The target was a protein from Frankiaceae that contains a resolvase/invertase-type recombinase catalytic domain. Its site combined an exposed strand edge, a loop bearing arginine and isoleucine side chains, and a largely hydrophobic helical surface.

Target sequence: MPRTVYGYISSEHADEAEIERLHDQLTQHASAEGLTLAEIFVDRRMPPGRIIRPGLTVLLDAVIRSEAAGVLVADLDHLSSLPAVRRAIEVQIEILGAELLTTTAHPGAAGATSPPTSPAIPLQRPA

The starting design was a 63-residue minibinder with one short strand and three helices: MPPREYELSENLKFYEPFARRMRNAFAALGEPADFKDFARYLADVAREAGDRDDFEFLRRLAA

A model of the two together, with the target as the first chain:
Amino acid sequence: MPRTVYGYISSEHADEAEIERLHDQLTQHASAEGLTLAEIFVDRRMPPGRIIRPGLTVLLDAVIRSEAAGVLVADLDHLSSLPAVRRAIEVQIEILGAELLTTTAHPGAAGATSPPTSPAIPLQRPA
Amino acid sequence: MPPREYELSENLKFYEPFARRMRNAFAALGEPADFKDFARYLADVAREAGDRDDFEFLRRLAA
Repeated sequence: MPRTVYGYISSEHADEAEIERLHDQLTQHASAEGLTLAEIFVDRRMPPGRIIRPGLTVLLDAVIRSEAAGVLVADLDHLSSLPAVRRAIEVQIEILGAELLTTTAHPGAAGATSPPTSPAIPLQRPA
Repeated sequence: MPPREYELSENLKFYEPFARRMRNAFAALGEPADFKDFARYLADVAREAGDRDDFEFLRRLAA
């Protein structure tokens, strides 16, 4: 049974050529892996510190509603240049029970559900 | 496959939909009390990252 994934692209610089290249990269990867890529969501000009994003929010709703297997991104570094923001987005996906897949890493490893889900997250961090 | 694209200028419309989605997710996990802790975690990340819009919303959500 082909697994359904939703593609996500985030751009800090509104670089149209880069977005187009990433779109092709996601499409090619899904085809090569036999995944059903239902839709690709793009958030343009996201500041690196932005966690709550319009396309990501709609994507996560689609994941819940369709019981999709996961979210496909080109690389975790493309979510944000800030590691804490990347982790915060990753945690959101993990809370939904979905897998975070990347085209540049071992399939299924980067988005695997992990034991440190939301209830165990250390929530007191000094600014 | 045509992408669905969004811009930063639309962001504020999605704060409440984000909150609703995450609140429902914690309820479905049987952990509705953990939603506030999660909001606080995200607020701390937003503060550290210097994102004032996220921080202001998440701080109120965590209250």

All structures and binding outcomes described here were computed, and none was measured.

The binder's strand paired with the target's backbone from Ile40 to Arg44. Its helices covered target Ile51, Ile52 and the surface around Val58, Ala88 and Ile95, while three of its aspartates gathered at target Arg50. In each contact below, the binder's residue is named first and its target partners follow.

Round 1 applied R47E/F57I to the starting design. Arg47, in the second helix, had no lasting target contact, while Phe57, in the third, rested against Ile52. The modelled interface deteriorated sharply, and the binder could not be placed with confidence. Reduced cover for target Ile52 was a plausible cause, although the charge reversal could also have disturbed the binder's fold.

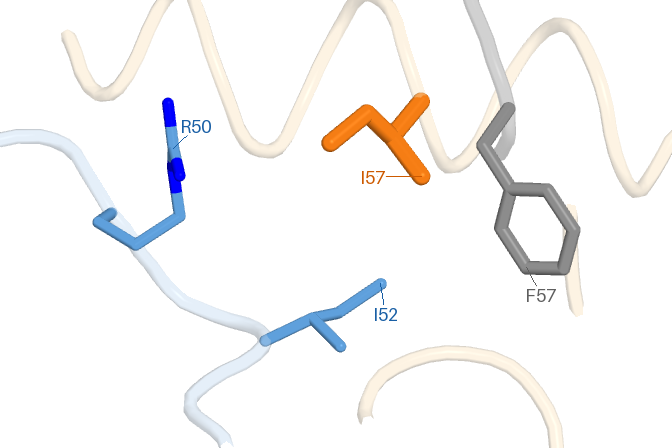
F57I beside target Arg50 and Ile52, with the old side chain in gray, the new one in orange and target residues in blue. These views use one predicted model apiece and draw its polar contacts as dashes; the text goes by what most predictions agree on, which may be fewer bonds.

Round 2 tried R40E in the second helix, where Arg40 only grazed Leu123. The modelled interface was essentially unchanged, and the edit was not kept. Glu40 found no stable partner, suggesting that charge mattered little at this peripheral position.

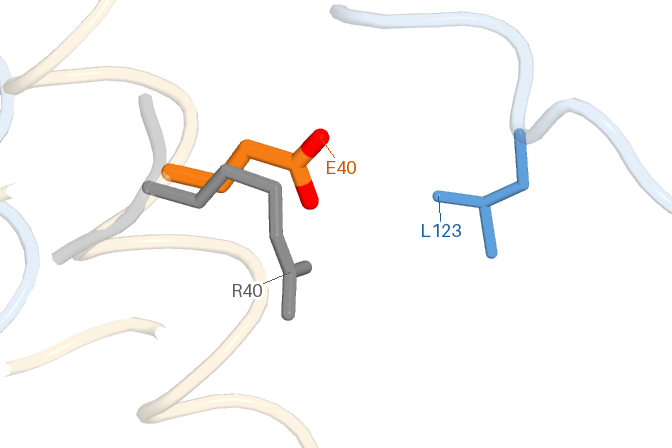
R40E near target Leu123.

In round 3, D53A replaced a third-helix aspartate that formed a salt bridge with Arg50. The modelled interface held level, so the start remained the best design so far. Ala53 hardly reached the arginine, but binder Asp51 and Asp54 probably supplied enough negative charge.

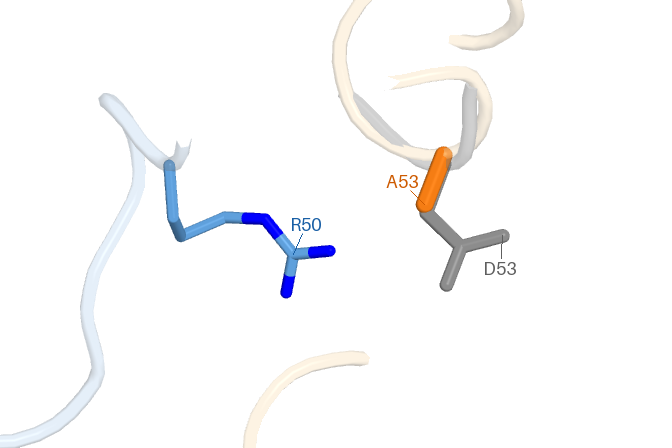
D53A beside target Arg50.

Round 4 combined M1V/A46M. The terminal Met1 made a backbone hydrogen bond to His23 and lay against Glu39, while second-helix Ala46 brushed Ile51. A large deterioration of the modelled interface followed, leaving no reliable pose. Methionine may have crowded a space suited to alanine, or valine may have fitted the terminus poorly.

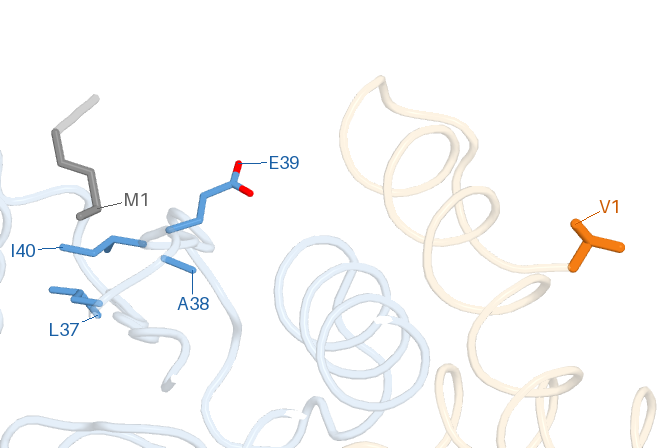
M1V with target Leu37, Ala38, Glu39 and Ile40.

Round 5 introduced Y6D/A25V. Tyr6, on the strand, shared backbone hydrogen bonds with Val42 and Arg44 and covered Pro54, Gly55 and Val58. Ala25, in the first helix, lightly touched Ile95 and Leu96. The modelled interface fared about the same, and neither edit was retained. Val25 settled against Leu96, whereas Asp6 lost steady contact and the binder's N-terminus loosened. Better helical packing may have offset those losses.

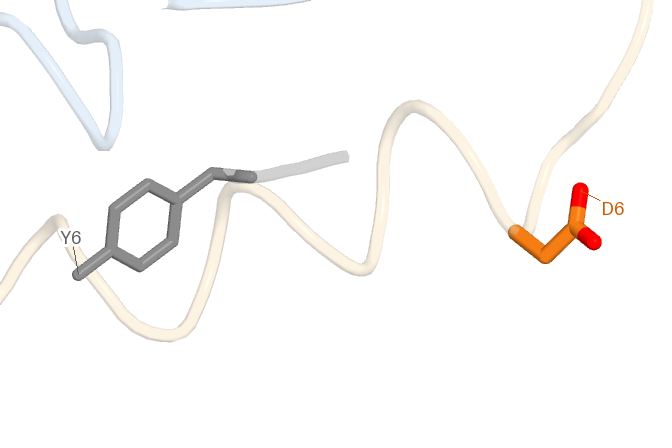
Y6D, with no target residue close enough to be drawn.

Round 6 changed two aromatic residues with F18T/Y41H. First-helix Phe18 had touched Ile52 and Gln92, and second-helix Tyr41 had touched Ala88, Ile121 and Leu123. The modelled interface deteriorated greatly, and no dependable placement emerged. Smaller, more polar side chains probably removed hydrophobic packing, though their separate effects were unresolved.

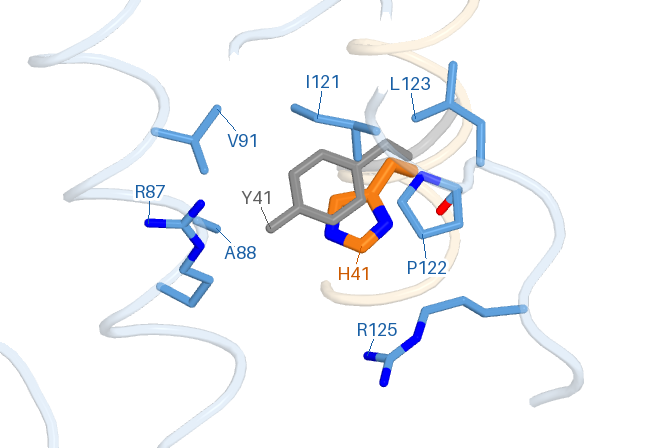
Y41H among target residues including Ala88, Val91, Ile121 and Leu123.

Round 7 tested R4Y/R21P. Arg4 paired with the backbone of Ile40 and Val42 and formed a salt bridge with Glu39. Arg21, in the first helix, bonded to the Thr57 backbone, paired with Asp61 and lay across Leu60 and Ile64. The modelled interface deteriorated. The binder shifted, and neither new residue held a contact. Proline likely distorted the helix, and losing the strand's salt bridge may have contributed.

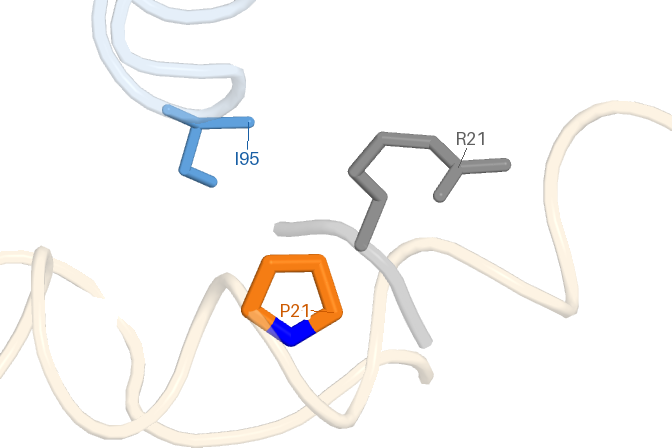
R21P with target Ile95.

Round 8 made the single edit N11S in the first helix. Asn11 had hydrogen bonded to Arg50 and the Ile52 backbone while touching Pro54. The modelled interface improved, making this the best design so far. Ser11 retained only the bond to Arg50, so the contacts did not explain the gain. A shorter polar side chain may have fitted more easily beside the target loop.

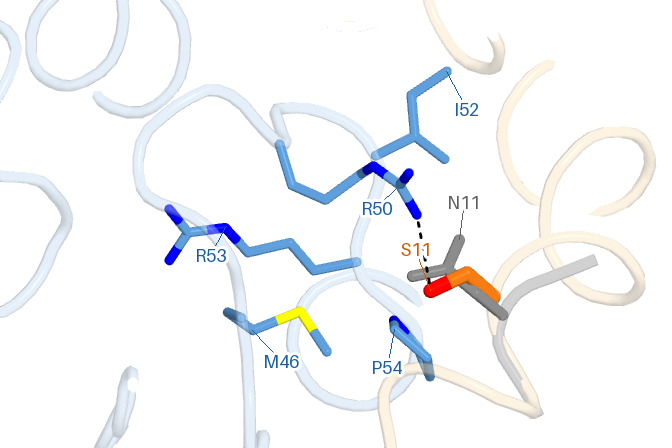
N11S near target Arg50, Ile52 and Pro54.

Round 9 added M1D/L58Y to the Ser11 design. Met1 contacted His23, Leu37, Glu39 and Ile40, and third-helix Leu58 leaned on Ile52. The modelled interface deteriorated severely, with no trustworthy pose. Aspartate might have been repelled by target Glu39, or tyrosine might have been too bulky beside target Ile52.

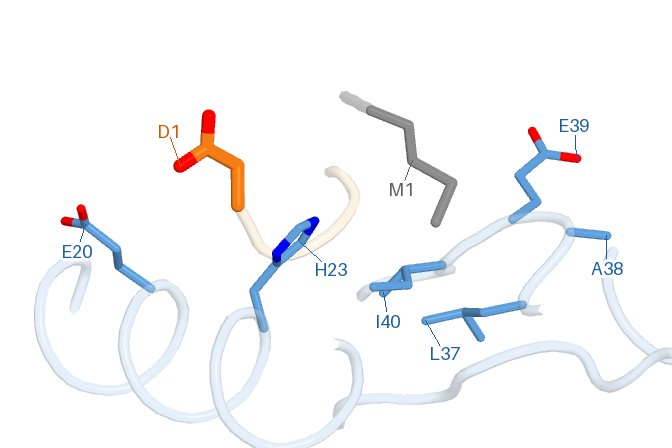
M1D with target His23, Leu37, Glu39 and Ile40.

Round 10 brought F26L/V45L. First-helix Phe26 met Ile95, while second-helix Val45 nestled among Ile51, Ala84 and Val85. The result was a deterioration of the modelled interface. Leu26 still reached Ile95, but Leu45 traded Ile51 and Val85 for Arg87 and Ala88. That hinted at a recess better sized for valine, although the loss of the Phe26 ring could also have mattered.

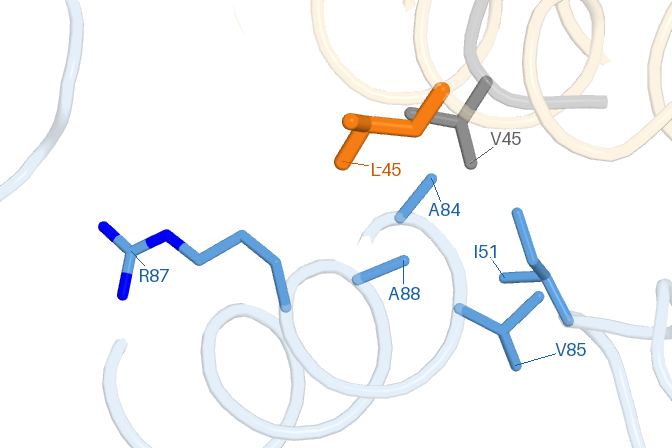
V45L among target Ile51, Ala84, Val85, Arg87 and Ala88.

In round 11, M1Q/F18I replaced the methionine lying against His23 and Glu39 and the ring spanning Ile52 and Gln92. The modelled interface deteriorated markedly. In a shifted pose, Gln1 had no steady partner and Ile18 faced Thr57, Leu60, Asp61 and Ile64. Either original residue may have helped hold the binder in register.

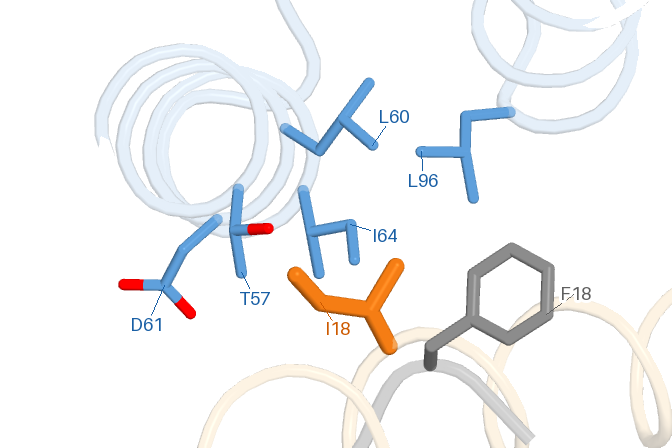
F18I with target Thr57, Leu60, Asp61, Ile64 and Leu96.

Round 12 tried F38H in the second helix, where Phe38 lay on Val91 and Ile95. This made little difference to the modelled interface, and the Ser11 design stayed in place. His38 kept both contacts, suggesting that a more polar ring could do similar work here.

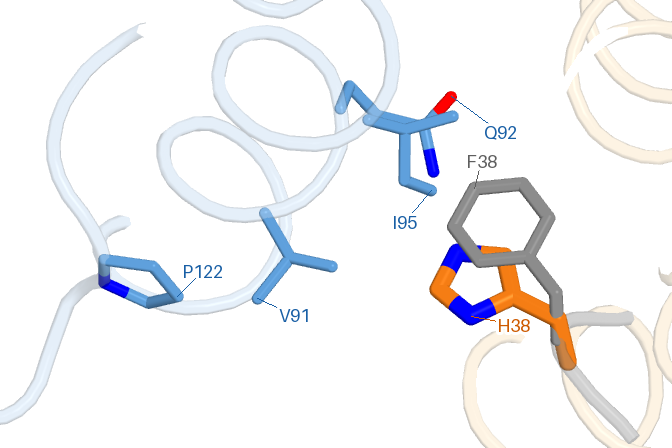
F38H beside target Val91, Gln92, Ile95 and Pro122.

Round 13 combined E5N/L8G. On the strand, Glu5 touched Val42 and formed a salt bridge with Arg44, but sat near the like-charged Glu16. Leu8, opening the first helix, bonded to the Arg44 backbone and touched Arg45, Met46 and Pro47. The modelled interface improved, and both edits were carried forward. Asn5 hydrogen bonded to Arg44, Gly8 preserved the backbone bond, and binder Glu10 now reached Pro54. Glycine may have eased the turn from strand to helix, though neither edit was tested alone.

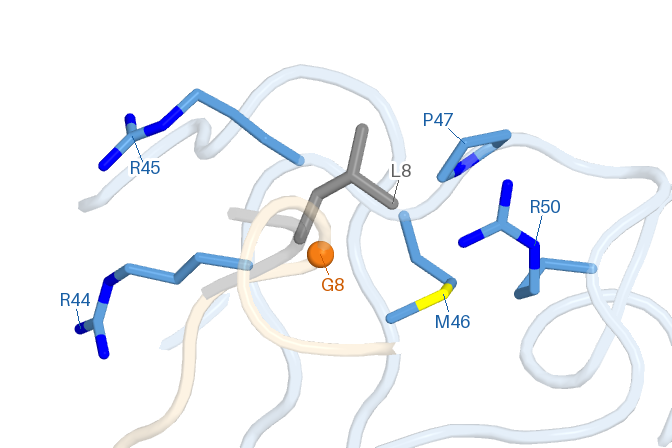
L8G alongside target Arg44, Arg45, Met46, Pro47 and Arg50.

Round 14 applied E10D/F18I to that design's first helix, where Glu10 touched Pro54 and Phe18 still spanned Ile52 and Gln92. The modelled interface deteriorated steeply. Asp10 scarcely reached Pro54, Ile18 met Ile52 and Thr57 but missed Gln92, and binder Met22 lost Ile95. All three variants lacking Phe18 had fared far worse, which implicated its ring, although each carried a second edit.

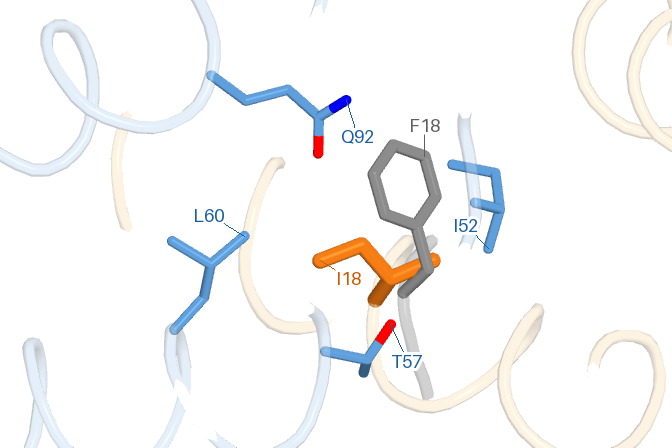
F18I with target Ile52, Thr57, Leu60 and Gln92.

Round 15 introduced R21L/D34R. Arg21 made polar contacts with Thr57 and Asp61 while covering Leu60 and Ile64, and second-helix Asp34 just skimmed Leu123. The modelled interface improved, and the pair joined the best design so far. Leu21 lay against Leu60, Asp61 and Ile64, while Arg34 bonded to the Pro119 backbone and touched Ile121. Unlike proline, leucine probably supported the helix while suiting the hydrophobic patch. Added contact with the target's C-terminal tail could equally have explained the gain.

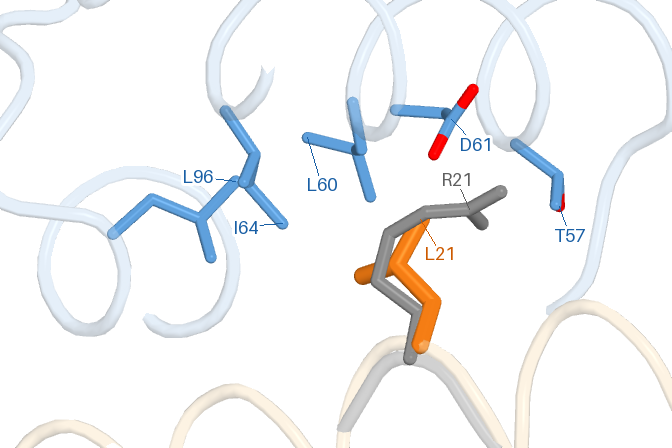
R21L beside target Thr57, Leu60, Asp61, Ile64 and Leu96.

Round 16 tested P3Y/N5E. Pro3, just before the strand, touched His23, Ile40 and Val42, and Asn5 bonded to Arg44. The modelled interface remained much as it was, and the pair was not adopted. Tyr3 kept the same partners, while Glu5 regained both the Arg44 salt bridge and its proximity to Glu16. This suggested that removing that charge had not been the main benefit in round 13.

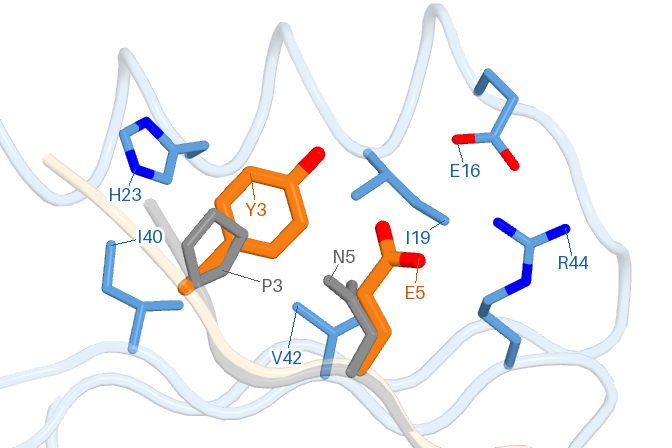
P3Y/N5E with target Glu16, His23, Ile40, Val42 and Arg44.

The best design overall came from round 15 and carried E5N/L8G/N11S/R21L/D34R. Its modelled interface was confidently placed and greatly improved over the start.

Final sequence: MPPRNYEGSESLKFYEPFARLMRNAFAALGEPARFKDFARYLADVAREAGDRDDFEFLRRLAA

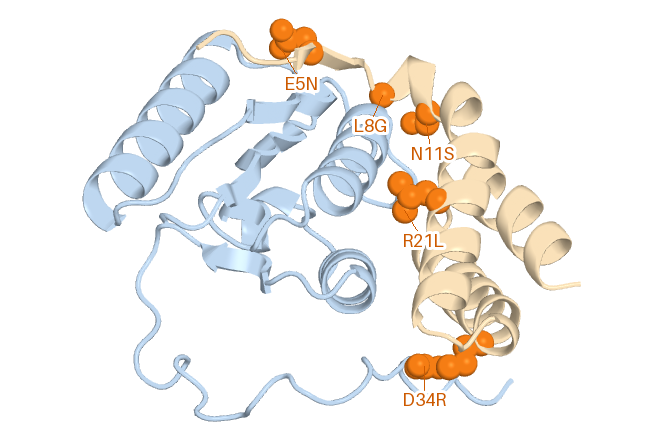
The final complex, with the target in pale blue, the binder in pale orange and side chains that differ from the start as orange spheres.

For this target, the predictions favored a binder whose residues 4 to 8 paired with the exposed backbone and whose helices supplied well-fitted hydrophobic cover. Binder Phe18 had the strongest support, joining Tyr15, Phe57 and Leu58 around target Ile52. An aromatic residue at binder position 41 and a compact valine at 45 appeared to suit the surface around target Ala88. Target Arg50 was best served by a small polar residue at binder position 11, with aspartates at 51 and 54 nearby. Binder Asn5 with Gly8, and Leu21 with Arg34, were favored as pairs, while positions 3, 38, 40 and 53 tolerated the substitutions tried.

On the evidence of paired edits, the predictions disfavored removing the binder's ring at 18 or 57, placing histidine at 41 or proline at 21, enlarging 45, 46 or 58, and replacing Met1.